Side-chain preferences of a minibinder against a Deinococcus GSKIP domain-containing protein

The target is a GSKIP domain-containing protein from Deinococcus, and the chain considered here may be a single domain of it.

Target sequence: MAQLIPRYYAVNMNTARHFSDTRTEEGRVRFLLSDRCVQLVAEGPGWQHCSEHGSLHEATQLLAFLPQVPQQLYEESLHDLQRRLALERAA

Its binding site is formed mainly by two helices and the loop between them. The binder is a 76-residue miniprotein with three helices.

Starting binder sequence: SPYPLKKYYEKNKEEFEGSPEIAKKAVNNLIYLIRFLVETPEIAKNAIKVIDYFIKEMPNRKEDLEKLKEEVKKFL

Modelled complex:
Amino acid sequence: MAQLIPRYYAVNMNTARHFSDTRTEEGRVRFLLSDRCVQLVAEGPGWQHCSEHGSLHEATQLLAFLPQVPQQLYEESLHDLQRRLALERAA
Amino acid sequence: SPYPLKKYYEKNKEEFEGSPEIAKKAVNNLIYLIRFLVETPEIAKNAIKVIDYFIKEMPNRKEDLEKLKEEVKKFL
């Protein structure tokens, strides 16, 4: 699925949809899609991260390198993302 | 594309160098991710660029990363 990549922060949170939204006891990882970009929002006790990307692939790669995201939360977020991608392809 | 990941690593390199456990976790996550994502020759080619970059940056993980690279080459 092709994603549009703005170089500036014109993301409208009111029009963005949750492509994947993973919650565990350790925190939460969200991938938000809009017509302009992909937003990665990750958070837990005492930490948070928000970044914008031109594609799901770029956001997913960055998630791997966020040191505050616990292993279980990371793995579950990837599984949820894959499940959503499979549903989009079947539609 | 390896550029955003390379840029993030370089910006936060002190944290990775100051904590071998964080660096190990990041490489393990990268290996897991690449196995998860690689489905096409285009993705495989980009993954190899990322792997080659981190072989150079983390030579103590070279063996694991070269094994991953051989797995990825099967998708070319």

On the target, one helix presents Gln61, Leu62 and Phe65, the loop contributes Leu66, Pro67 and Val69, and the following helix carries Tyr74, Glu75, Leu78 and Gln82. All structures and binding effects described here are computed, and none has been measured. Each mutant is compared with the parent, meaning the best design up to that point.

K25W replaces a lysine in binder helix 2 that hydrogen-bonds to the backbone of target Val69. The mutant comes out behind in the prediction, and Lys25 stays. The complex cannot be modelled reliably, so the contacts of tryptophan are unknown. A slender, flexible amine is plausibly better suited than a rigid indole to reaching the backbone of the target loop.

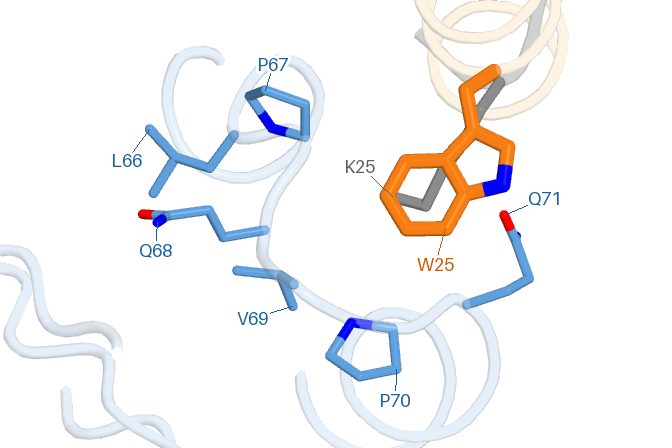
K25W beside target Leu66 to Gln71, with the old side chain in gray, the new one in orange and target residues in blue. These views use one predicted model apiece and draw its polar contacts as dashes; only those that persist from model to model count as bonds in the text.

R61Y changes an arginine in a binder loop that has no lasting contact with the target. The prediction puts this mutant far ahead, and it becomes the parent. Tyr61 makes no persistent contact either, so the interface does not explain the gain. An effect on the binder's own conformation is possible.

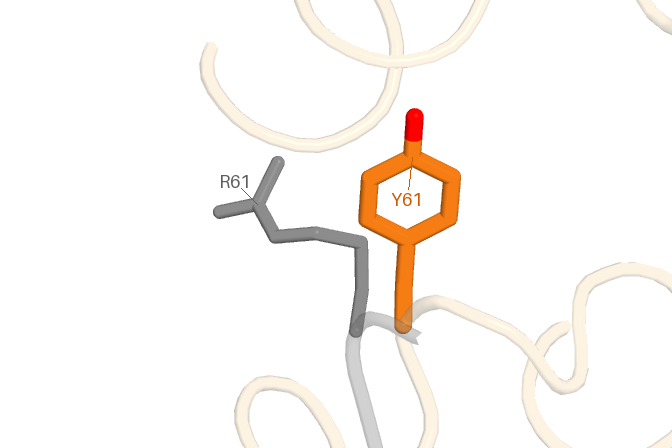
R61Y in a binder loop, with no target residue near enough to draw.

Y9F removes the hydroxyl from a helix 1 tyrosine that only grazes target Phe65. This mutant falls behind the parent in the prediction and is set aside. Phenylalanine grazes the same residue, leaving no clear cause at the interface, although the hydroxyl may matter within the binder or in contact with solvent.

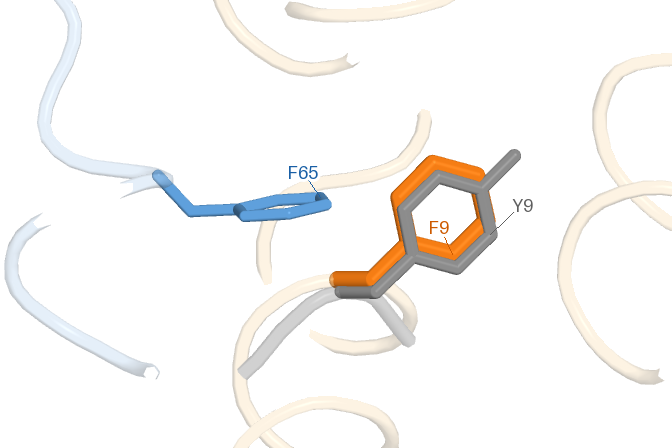
Y9F next to target Phe65.

I22F places an aromatic ring in helix 2, where isoleucine rests against target Pro67. It comes out far behind in the prediction. Phe22 still meets the proline, but binder Asn29 loses a hydrogen bond to target Gln71. The larger side chain may alter how the helix lies along the loop, with consequences two turns away.

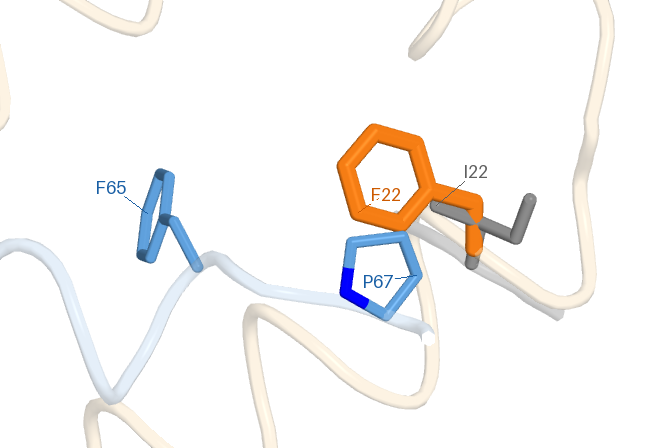
I22F with target Phe65 and Pro67.

Y32K/I43E alters two binder helices. Tyr32 lies against target Glu75 and Leu78 and hydrogen-bonds to His79, whereas Ile43 has no regular partner on the target. The pair comes out ahead in the prediction, and both substitutions pass into the parent. Lys32 gives up the histidine bond but forms a salt bridge with Glu75 and retains contact with Leu78, while Glu43 makes no stable contact in this model. Lysine's charged tip and aliphatic stem seem well matched to an acid beside a leucine, though the gain cannot be assigned to either substitution alone.

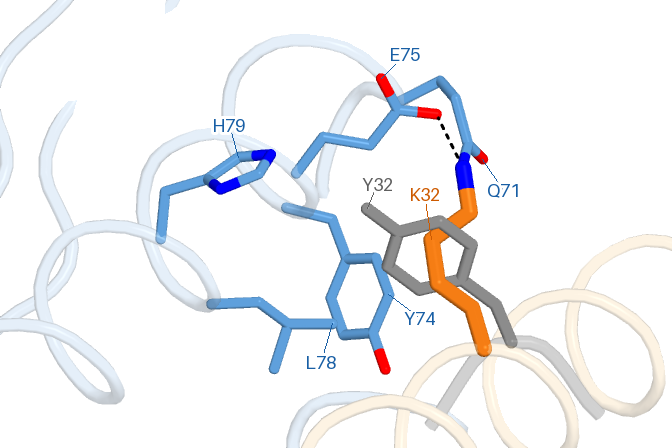
Y32K among target Gln71, Tyr74, Glu75, Leu78 and His79.

A26Y enlarges a helix 2 alanine that sits directly against target Phe65. In the prediction the mutant trails by a wide margin. Tyr26 reaches both Phe65 and Pro67, and the binder shifts its position. Binder Pro4 moves from target Glu58 to Gln61, binder Tyr8 exchanges Leu66 for Gln61, and binder Glu15 takes over from Ile22 against Pro67. The close approach at position 26 probably leaves no room for a ring unless the surrounding interface rearranges.

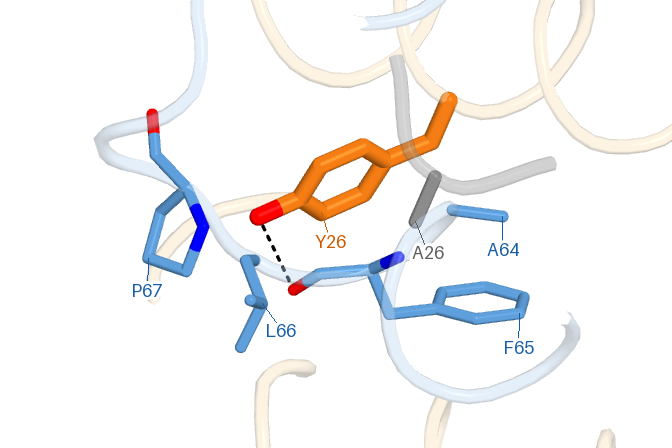
A26Y facing target Ala64, Phe65, Leu66 and Pro67.

K32N exchanges the lysine that pairs with target Glu75 and leans on Leu78 for a short, neutral amide. The predicted result is far behind the parent. Asn32 only brushes target Gln71, Tyr74, Glu75 and Leu78, and the salt bridge is gone. Both tyrosine and lysine can span this gap, so asparagine probably suffers from its short reach as well as its lack of charge.

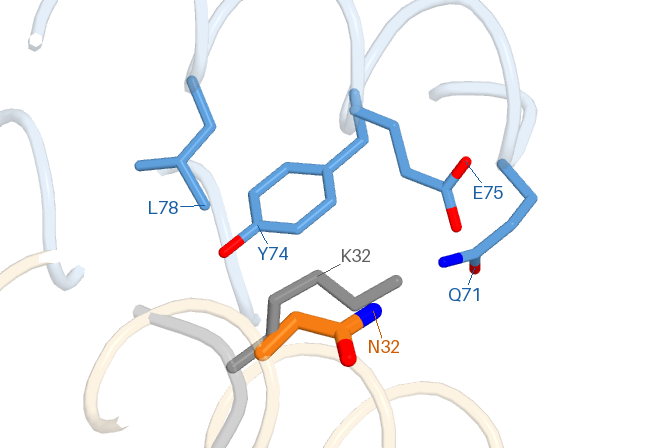
K32N opposite target Gln71, Tyr74, Glu75 and Leu78.

L30Q puts a polar side chain in place of a helix 2 leucine that contacts target Phe65. This mutant comes out a long way behind in the prediction. Gln30 still adjoins the ring, which suggests that the chemistry of the contact is what matters. Burying an amide costs it hydrogen bonds with water, and a phenyl ring offers little in return.

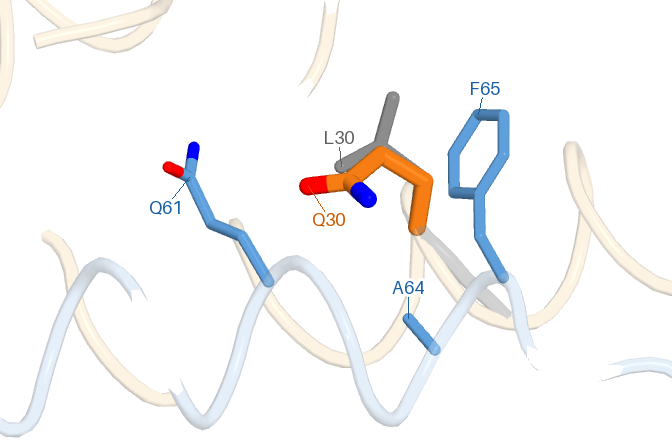
L30Q with target Gln61, Ala64 and Phe65.

E42R reverses the charge of a helix 3 glutamate that has no sustained contact with the target. The mutant is about level in the prediction, and the parent is retained. Arg42 also finds no lasting partner, consistent with a position where charge has little bearing on the interface.

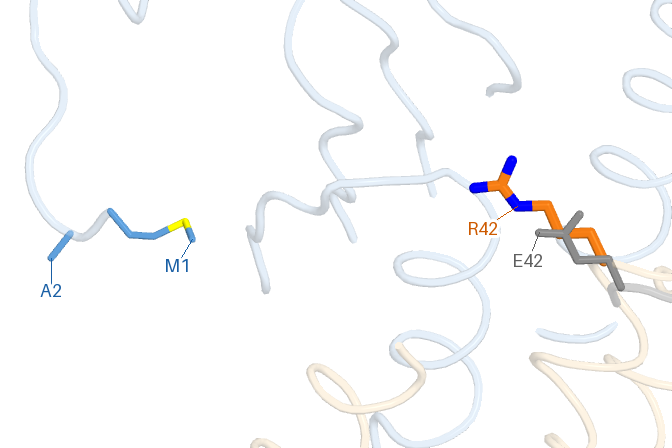
E42R with target Met1 and Ala2.

S1E changes the binder's N-terminal serine, which lightly touches target Glu58 and Gln61. The prediction hardly separates mutant from parent, so serine remains. Glutamate settles on no target residue, and the faint contacts of the serine appear to be dispensable.

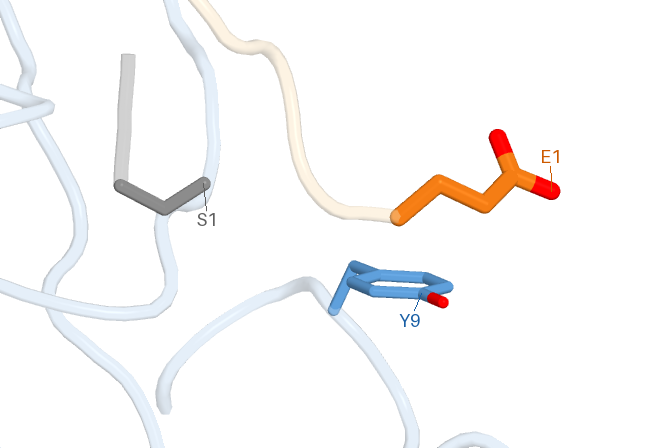
S1E near target Tyr9, with the old binder superimposed on the new pose.

E42S substitutes a small, neutral residue for binder Glu42, which does not consistently engage the target. The two designs come out roughly even in the prediction, and the parent stands. Ser42 is similarly unengaged. With acidic, basic and neutral residues faring alike, this position seems to contribute little to recognition.

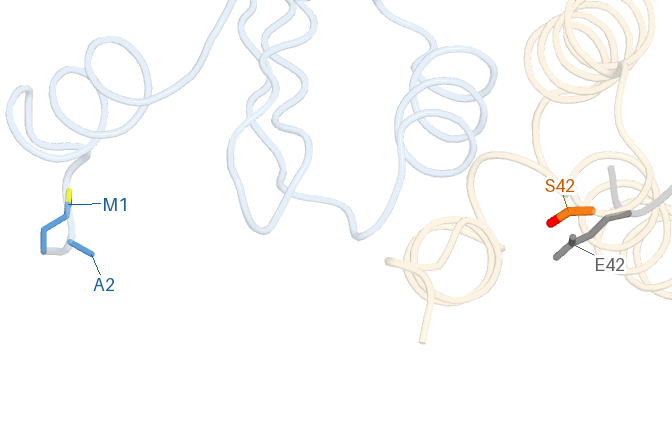
E42S with target Met1 and Ala2.

L5D/E15I makes two changes in helix 1, where Leu5 nestles against target Gln61, Leu62 and Phe65 and Glu15 just reaches Pro67. The double mutant lands far behind in the prediction. No dependable bound arrangement emerges, so neither new residue can be assigned contacts. A carboxylate facing a largely hydrophobic patch is a likely liability, but its effect cannot be separated from that of Ile15.

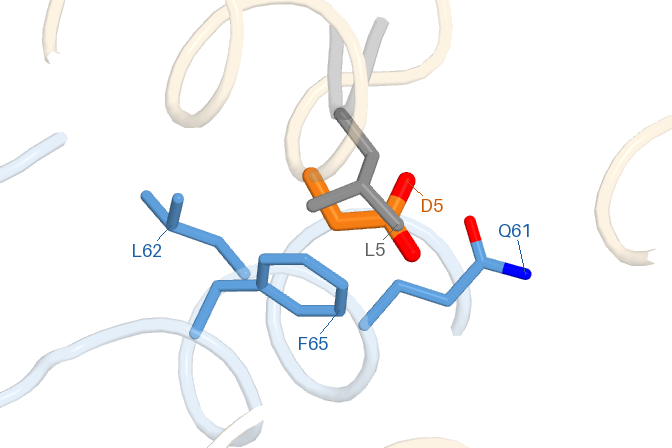
L5D at target Gln61, Leu62 and Phe65.

F16M replaces a helix 1 phenylalanine whose ring meets that of target Phe65. The mutant comes out far behind in the prediction. Met16 keeps the contact, so a hydrophobic side chain alone is apparently insufficient. A broad, rigid ring may enclose the target phenylalanine, or support the binder's core, better than a flexible thioether.

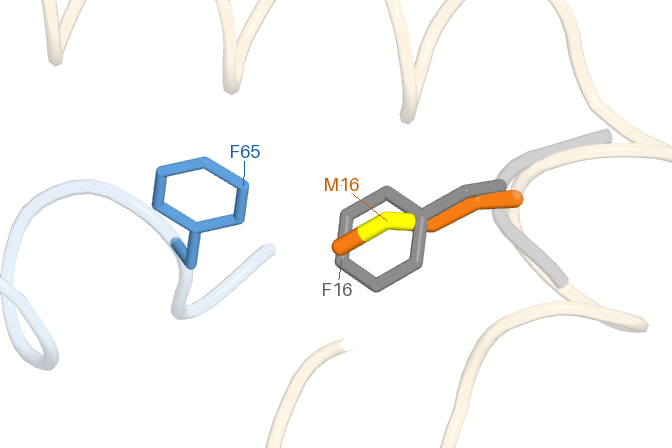
F16M beside target Phe65.

L5M is a conservative change to the binder leucine lying on target Gln61, Leu62 and Phe65. The prediction places it far behind the parent. Met5 keeps Gln61 and Phe65 but loses Leu62. Contacts appear elsewhere, from binder Tyr8 to target Pro67, binder Lys25 to the Leu66 backbone and binder Leu37 to His57, yet they do not compensate. The branched shape of leucine probably fills this patch better than a linear chain does.

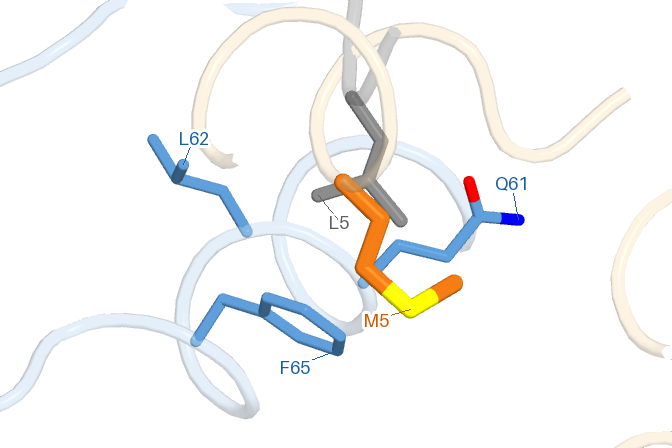
L5M against target Gln61, Leu62 and Phe65.

L33A shortens a helix 2 leucine that contacts target Thr60, Gln61 and Leu78. This mutant comes out ahead in the prediction and is carried forward as the parent. Ala33 only skims Thr60, Tyr74 and Leu78, and binder Asn29 loses its hydrogen bond to the backbone of target Ala64. However, binder Leu30 now reaches target Gln61, and binder Leu37 reaches Leu78 and Leu81. Removing bulk may allow the helix to settle so that the leucines one turn to either side fit more closely.

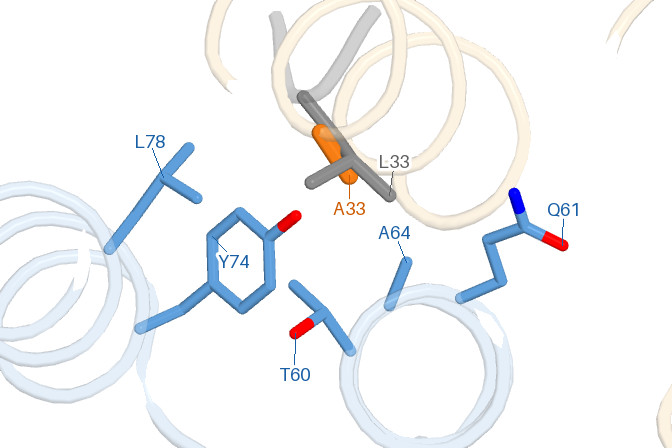
L33A among target Thr60, Gln61, Ala64, Tyr74 and Leu78.

F36M alters a helix 2 phenylalanine that lies across target Leu78 and Gln82 and hydrogen-bonds to the latter through its backbone. The predicted outcome is essentially a tie, and Phe36 is kept. Met36 covers the same residues, although binder Leu37 loses touch with Leu78. This patch appears to accept a sizeable nonpolar side chain whether or not it is aromatic.

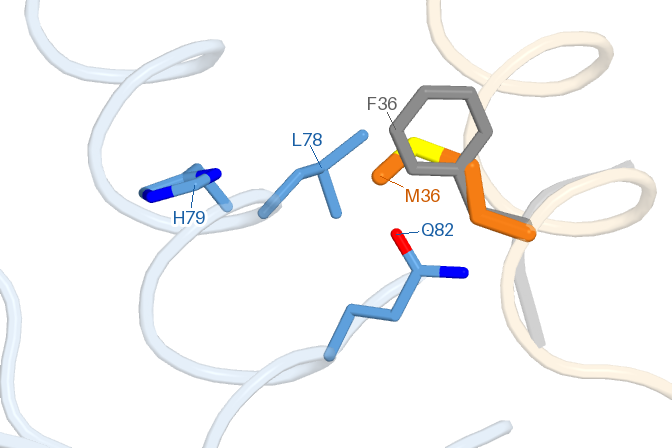
F36M with target Leu78, His79 and Gln82.

S1H/V27S changes two marginal binder residues, Ser1 being in faint contact with target Glu58 and Val27 with target Phe65. The mutant comes out about even in the prediction, leaving the parent unchanged. Neither new side chain holds a target contact. Binder Met58 gains one with Phe65, while binder Pro4 and Leu37 lose theirs with Glu58 and Leu78, respectively. Both positions may be tolerant, though opposing effects could also cancel.

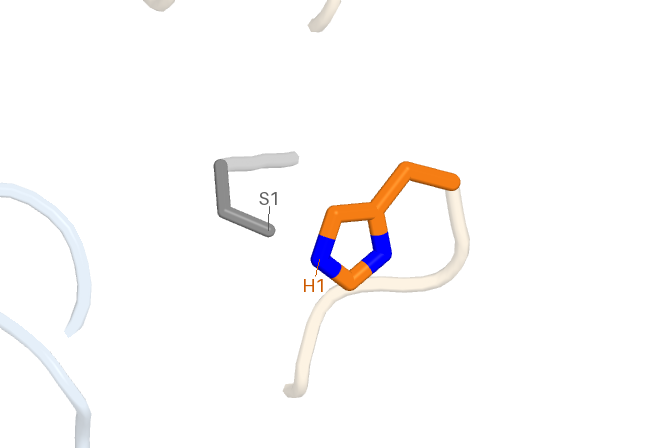
S1H with the old binder superimposed on the new pose and no target residue close enough to draw.

F16S/F54W shrinks one binder phenylalanine and enlarges another, in helices 1 and 3, both of which contact target Phe65. Together they come out far behind in the prediction. Trp54 remains against Phe65, but Ser16 has no stable contact, binder Leu5 and Tyr8 both lose Phe65, and Tyr8 also loses target Leu66. The pocket around the target ring seems to open. Loss of Phe16 would fit the result for F16M, but tryptophan may share the responsibility.

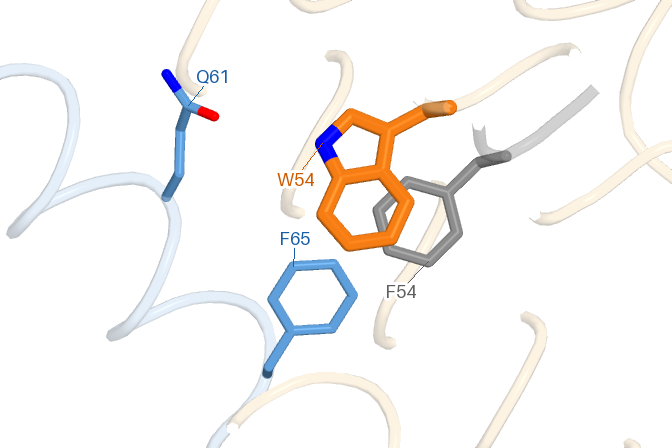
F54W near target Gln61 and Phe65.

The best design overall carries Y32K/L33A/I43E/R61Y. It comes out far ahead of the starting binder in the prediction, and its interface is modelled with confidence. In this model binder Glu43 lies against target His57, and binder Glu39 forms a salt bridge with target Arg89.

Best binder sequence: SPYPLKKYYEKNKEEFEGSPEIAKKAVNNLIKAIRFLVETPEEAKNAIKVIDYFIKEMPNYKEDLEKLKEEVKKFL

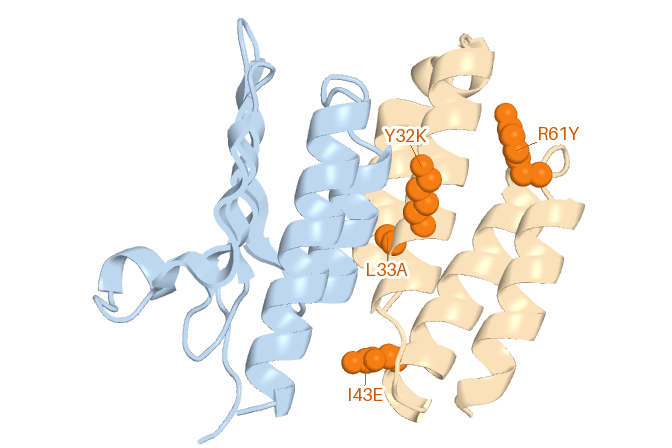
The whole final complex, with the target in pale blue, the binder in pale orange and the side chains that differ from the start as orange spheres.

Above all, the predictions favor a closely fitted hydrophobic pocket around target Phe65, built from binder Leu5, Tyr8, Tyr9, Phe16, Ala26, Leu30 and Phe54. Among the residues compared, they prefer branched leucine at position 5, tyrosine at 9, an aromatic ring at 16, a small side chain at 26 and a nonpolar one at 30. Beside the pocket, the target loop is best served by a compact isoleucine at binder position 22 and a lysine at 25 that can hydrogen-bond to its backbone.

Along the target helix bearing Glu75 and Leu78, the predictions favor a long, positively charged residue at binder position 32, alanine at 33 between the flanking leucines, and either phenylalanine or methionine at 36. Tyrosine is preferred to arginine at binder position 61 for reasons the contacts do not reveal, while positions 1 and 42 tolerate varied chemistry. The changes to avoid are added bulk at 22, 25 or 26, a short neutral residue at 32, polar replacements for the hydrophobic residues around Phe65, and even methionine at 5 or 16, where predicted binding appears to depend on shape as well as hydrophobicity.